Minibinder designs against Cerasicoccus lactoylglutathione lyase

The target was lactoylglutathione lyase from Cerasicoccus, possibly a single domain of it.

Target sequence: MSHDSTFRLHHIGYLVENIDTARQHWVDVYGYELDGEIIHDAGQQALVCLLRQPSASHWIELISPDSTDSHLQRALQRKVSLHHVAYAVDNFDSSIQTLRSGGCVPLGKPAIGVAFGRRIMWFHDPLRGLIELISPGPGSYQLNHSLAD

Starting binder sequence: LREEIEELYRAADKITDAEDFERYFEEKYGIPPPPSFILVLDQYFGPNNIFGPFSGEDLFEFPGEDFTDFKDPNKEFLRYLLVRFLRFLLRAR

All structures and binding effects described here were computed, and none were measured.

The first design put serine in place of the binder's Ala18, arginine in place of Glu19 and tyrosine in place of Phe77, and predicted affinity was essentially unchanged. Arg19 gave up the salt bridges to the target's Arg74 and Arg78, while Tyr77 stayed against its Leu107 and added a hydrogen bond to its Gly108 backbone. These effects may have cancelled, and the starting binder remained the running best.

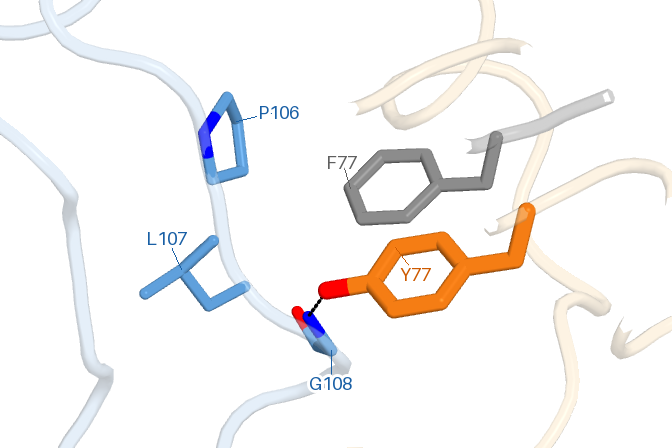
Tyrosine in place of Phe77 near target Leu107 and Gly108, with the old side chain gray, the new one orange and target residues blue. In every panel, a dashed line is a polar contact in that particular model; the text follows the consensus of the predictions, so the two can differ.

Isoleucine in place of Leu39, leucine in place of Ile50 and proline in place of Phe54 gave a large predicted loss. No reliable pose emerged. Leu39 had rested on the target's Ala75 and Val80, Ile50 on its Gln44, Gln45 and His71, and Phe54 on its Gly108. All three swaps stayed nonpolar, so shape may have mattered.

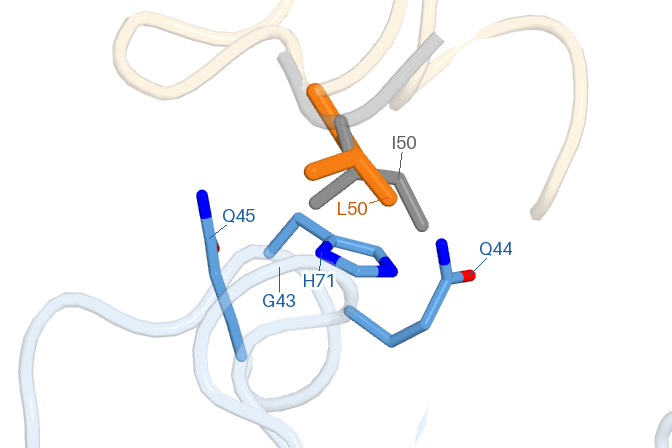
Leucine in place of Ile50, with target Gln44, Gln45 and His71.

With lysine in place of Leu39 and tryptophan in place of both Phe51 and Phe88, the binder was expected to be much weaker. Its placement was uncertain. Lysine brought charge to a nonpolar contact, and the larger rings may have fitted poorly where Phe51 had met the target's Leu107 and Trp122, and Phe88 its Pro126 and Leu127.

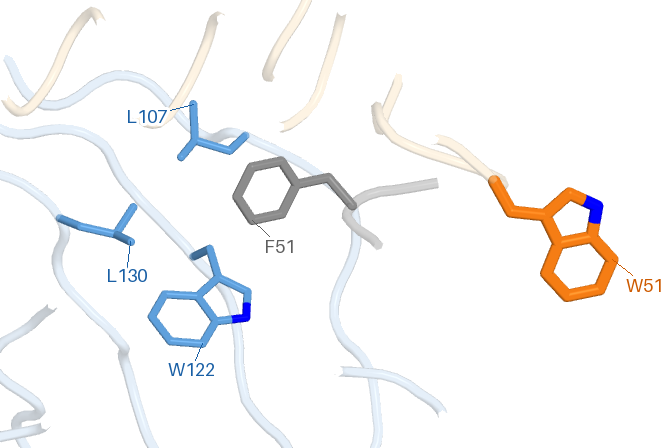
Tryptophan in place of Phe51, overlaid on the earlier pose, with target Leu107 and Trp122.

Leucine in place of Phe37, glycine in place of Ile50 and tryptophan in place of Phe51 made a poorer predicted binder. Without a dependable pose, the cause was unclear. Leucine removed the ring that had lain against the target's His124, and glycine left no side chain to cover its Gln44, Gln45 and His71.

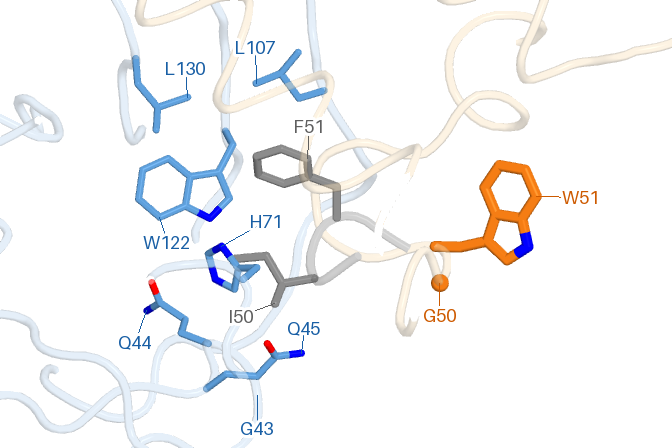
Tryptophan in place of Phe51 and glycine in place of Ile50, overlaid on the earlier pose, with target Gln45, His71 and Trp122.

Methionine in place of Leu39 and glutamine in place of both Tyr44 and Phe85 gave a large predicted gain. The longer, flexible Met39 kept the target's Ala75 and Val80 and also reached its His83 and Leu130. Phe85 had made no lasting contact, whereas Gln85 hydrogen-bonded to the target's His124 and Gly103 backbone and lay against its Val105 and Pro126. These additions probably outweighed the loss of Tyr44's hydrogen bond to the target's Leu107 backbone and Asp58's salt bridge to its Lys109. All three swaps were carried forward in the new running best.

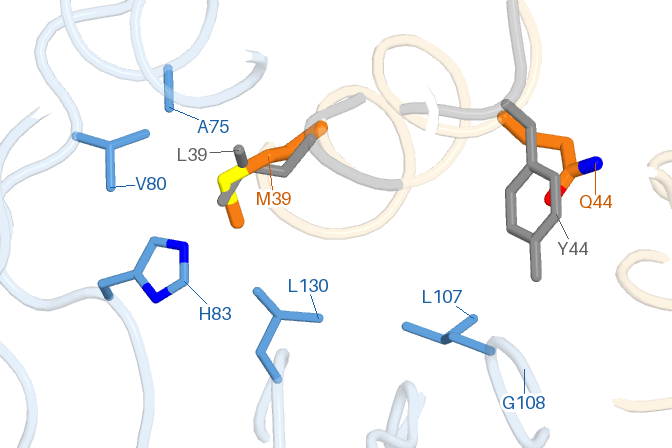
Methionine in place of Leu39 and glutamine in place of Tyr44, with target His83, Leu107 and Leu130.

Predicted affinity fell sharply with tyrosine in place of Asp42, histidine in place of Glu61 and aspartate in place of Phe88. The complex could not be modelled reliably. Tyrosine could not reproduce Asp42's salt bridges to the target's Arg74 and Arg78, and a charge at position 88 probably suited its nonpolar Pro126 and Leu127 poorly.

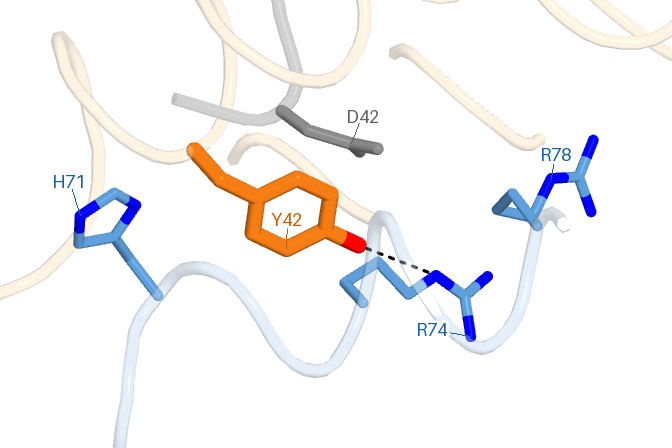
Tyrosine in place of Asp42, with target Arg74 and Arg78.

Methionine in place of Ile38, glycine in place of Asn48 and threonine in place of Ile50 were predicted to weaken binding greatly. Met38 still touched the target's Arg78, but both smaller loop residues let go of its His71, and Gly48 lost the hydrogen bond to its Asp69 backbone. The binder shifted, breaking Asp42's salt bridge to the target's Arg74, which suggested that the loop helped hold it in position.

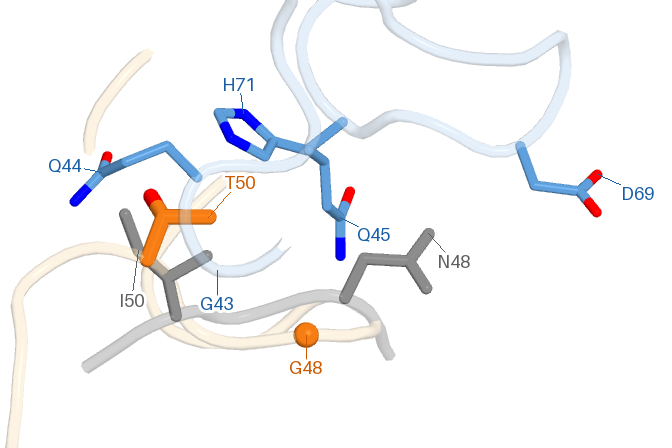
Threonine in place of Ile50 and glycine in place of Asn48, with target Gln45, Asp69 and His71.

Alanine in place of Ser36, arginine in place of Met39 and tyrosine in place of Phe88 made a far poorer predicted binder, with no trustworthy pose. Alanine lacked the hydroxyl for Ser36's hydrogen bond to the target's His124. Arginine, like lysine earlier, brought charge to a largely nonpolar patch.

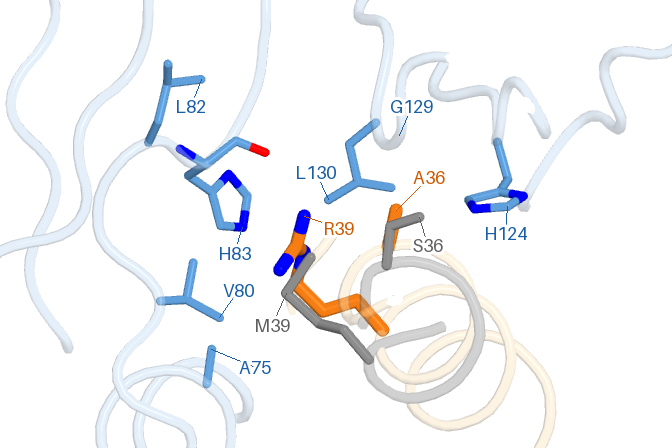
Arginine in place of Met39 and alanine in place of Ser36, overlaid on the earlier pose, with target Val80, His83 and His124.

Glycine in place of Ala18, aspartate in place of Glu22 and histidine in place of Phe51 brought a large predicted loss. The pose was unresolved. Glycine may have loosened the helix, the shorter acid may have fallen short of the target's Arg78, and histidine was a more polar partner for its Leu107 and Trp122.

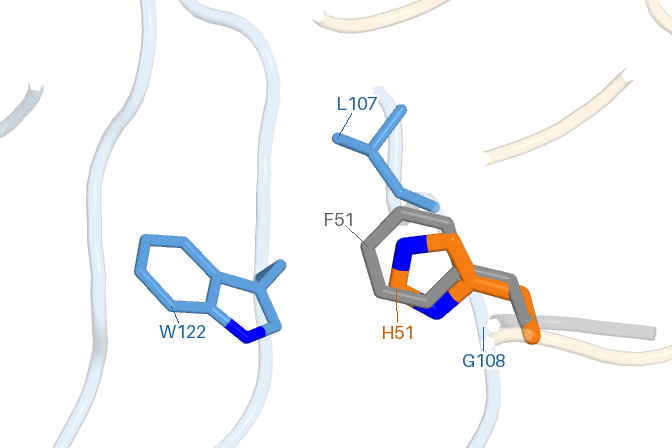
Histidine in place of Phe51, with target Leu107, Gly108 and Trp122.

A design with arginine in place of Met39, histidine in place of Gln43 and isoleucine in place of Phe51 was expected to be a much weaker binder. It found no convincing placement. It repeated the charge at position 39, altered a contact with the target's His71 and removed the ring beside its Trp122, and any of these could have been responsible.

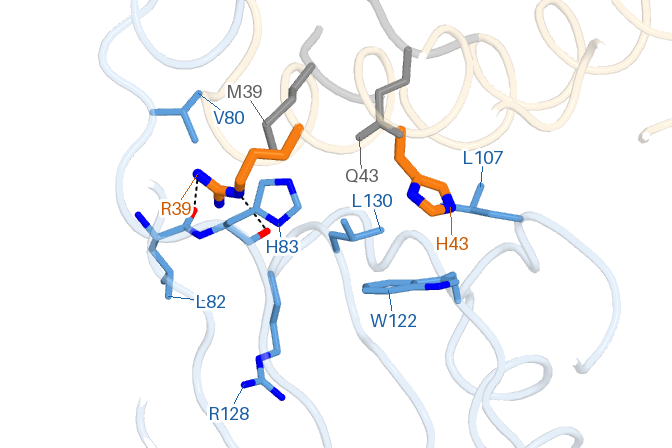
Arginine in place of Met39 and histidine in place of Gln43, with target Val80, His83 and Leu130.

Methionine in place of Phe60, leucine in place of Phe77 and arginine in place of Tyr80 lowered predicted affinity steeply. The three rings had covered the target's Arg100, Leu107 and Val105, respectively, and their replacements at most grazed the surface. Broad aromatic faces seemed to suit this stretch, and new contacts from the binder's Phe54 and Leu81 did not compensate.

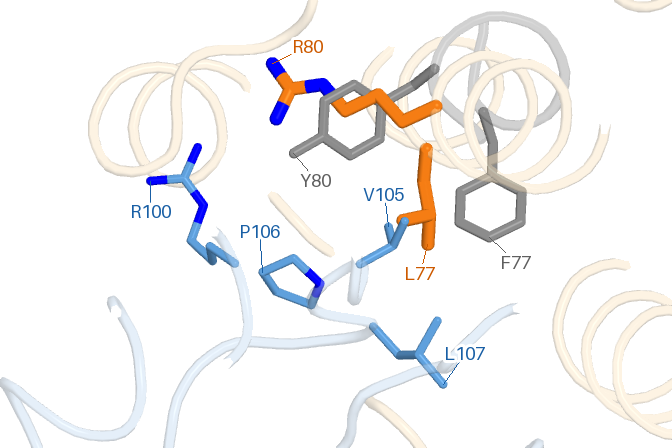
Leucine in place of Phe77 and arginine in place of Tyr80, with target Val105 and Leu107.

Glutamate in place of Asp58, tyrosine in place of Phe77 and threonine in place of Phe88 produced a large predicted loss. Thr88 lost the target's Pro126 and Leu127, and Glu58 only brushed its Arg100 and Pro106. The pose moved, with Tyr77 now against the target's Val105 and hydrogen-bonded to its His124. Since Tyr77 had been tolerated in the first design, the missing ring at 88 was a likelier cause.

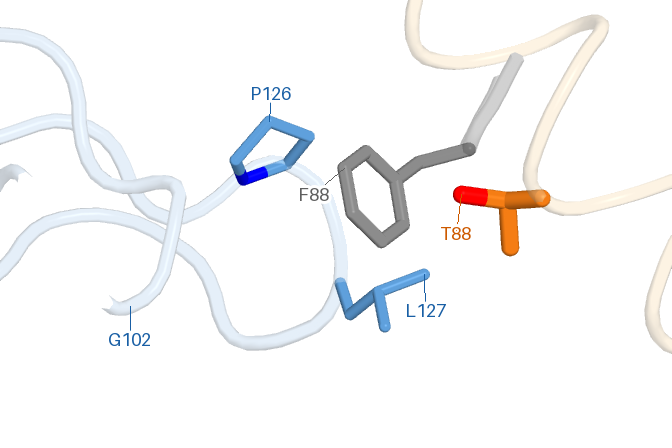
Threonine in place of Phe88, with target Pro126 and Leu127.

Aspartate in place of Glu19, lysine in place of Phe60 and valine in place of Tyr80 were predicted to weaken binding considerably. Asp19 paired with the target's Arg78 as well as its Arg74, and Val80 still met its Val105. However, Lys60 left the target's Arg100, perhaps repelled by the like charge, and the binder's Phe37 lost its packing against the target's His124.

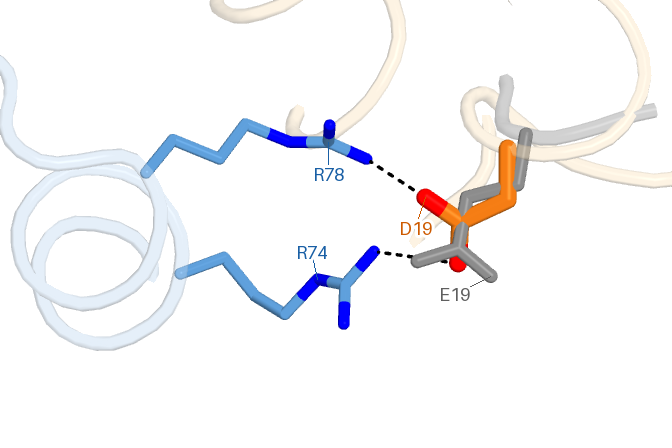
Aspartate in place of Glu19, with target Arg74 and Arg78.

With tryptophan in place of Glu19, leucine in place of Asn48 and valine in place of Phe51, predicted affinity dropped a long way. No pose was credible. Leucine lacked the amide that probably bonded to the target's Asp69 backbone, valine offered less surface to its Leu107 and Trp122, and tryptophan could not form a salt bridge with its Arg74.

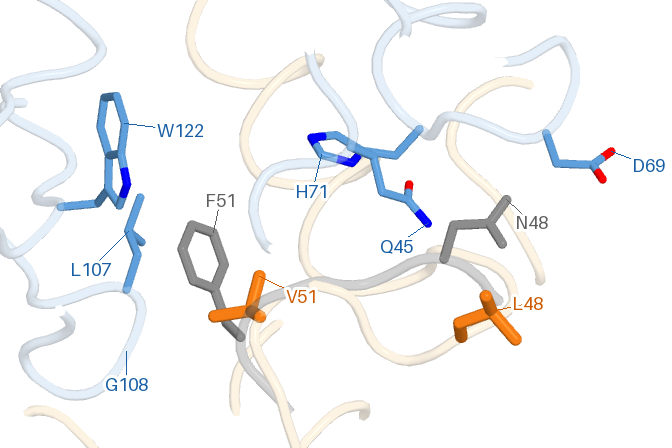
Valine in place of Phe51 and leucine in place of Asn48, with target Asp69, Leu107 and Trp122.

Leucine in place of Phe37, serine in place of Asn48 and tryptophan in place of Phe77 made a much poorer predicted binder. Ser48 preserved the asparagine's contacts, and Trp77 stayed on the target's Leu107. Leu37, though, only skimmed the target's His124 and lost its backbone hydrogen bond to it, which may explain part of the fall.

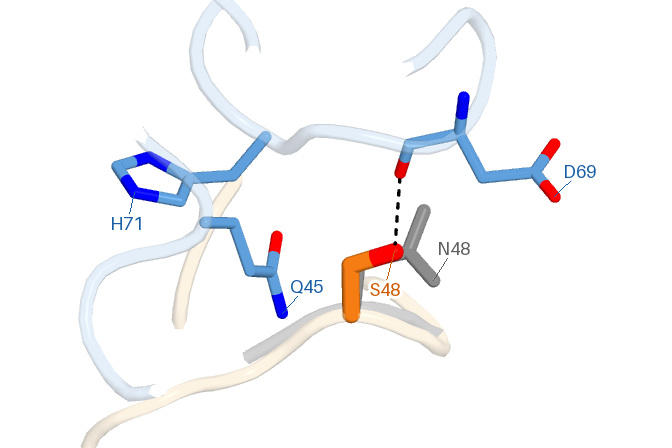
Serine in place of Asn48, with target Gln45, Asp69 and His71.

Arginine in place of Asn49, glutamine in place of Gly52 and glutamate in place of Asp58 were predicted to strengthen binding. Glu58, longer than aspartate, restored the salt bridge to the target's Lys109, while Arg49 only grazed its Gln45 and Gln52 made no lasting contact. As the pose shifted, the binder's Gln44 bonded to the target's Leu107 backbone and Phe54 settled on its Pro106 and Leu107, though Ser36 lost its contacts. Glu58 had not formed this bridge in its earlier design, so the gain may have depended on the combination. This became the running best, with all three swaps kept.

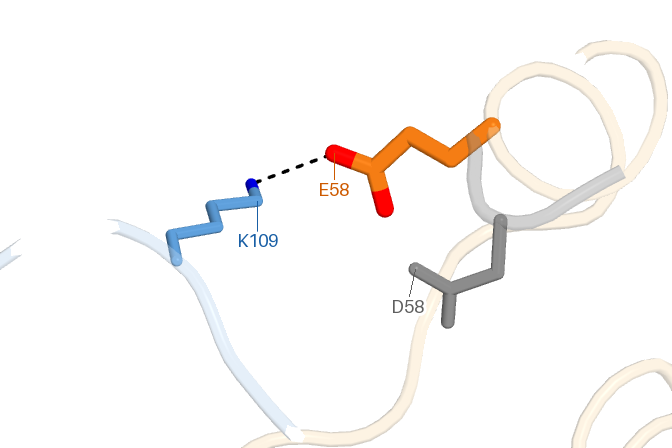
Glutamate in place of Asp58, with target Lys109.

Aspartate in place of Glu19, leucine in place of Phe37 and alanine in place of Pro63 gave a large predicted loss. Asp19 bridged to the target's Arg74 and Arg78, and Leu37 still touched its His124. Ala63 lost a faint contact with the target's Arg100, and the binder's Glu61 and Arg84 lost hydrogen bonds to its Arg100 and Gly103. Removing the proline may have relaxed that loop, but the contacts did not clearly explain so large a fall.

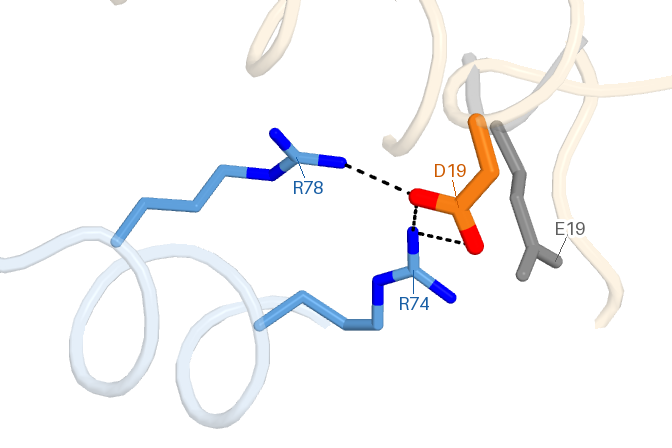
Aspartate in place of Glu19, with target Arg74 and Arg78.

The best design overall therefore carried Met39, Gln44, Arg49, Gln52, Glu58 and Gln85. It had a confidently modelled interface and was expected to bind far more strongly than the start.

Final binder sequence: LREEIEELYRAADKITDAEDFERYFEEKYGIPPPPSFIMVLDQQFGPNRIFQPFSGEELFEFPGEDFTDFKDPNKEFLRYLLVRQLRFLLRAR

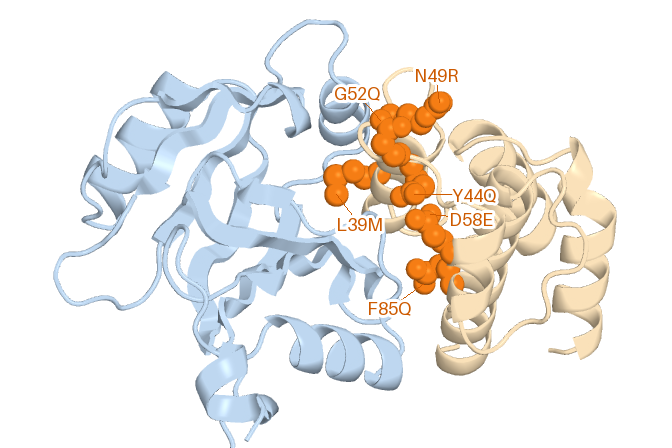
The final complex, with the target pale blue, the binder pale orange and side chains that differ from the start as orange spheres.

No swap was tested alone, so the preferences for individual positions remained inferences. The predictions favored nonpolar cover over the target's Val105, Pro106 and Leu107, supplied by aromatic binder residues at 51, 54, 62, 77 and 80. They favored phenylalanine at 37 against the target's His124 and at 88 against its Pro126 and Leu127, flexible methionine at 39 by its Ala75 and His83, and Asn48 and Ile50 beside its Gln45 and His71. The favored polar contacts were acids at 22 and 42 facing the target's Arg74 and Arg78 patch, glutamate at 58 facing its Lys109, and glutamines at 44 and 85 bonding to its Leu107 backbone and His124. The predictions disfavored every design that put a positive charge at 39, shrank Asn48, or replaced Phe37, Ile50, Phe51, Phe60 or Phe88, and extra salt bridges from position 19 did not rescue the designs that had them.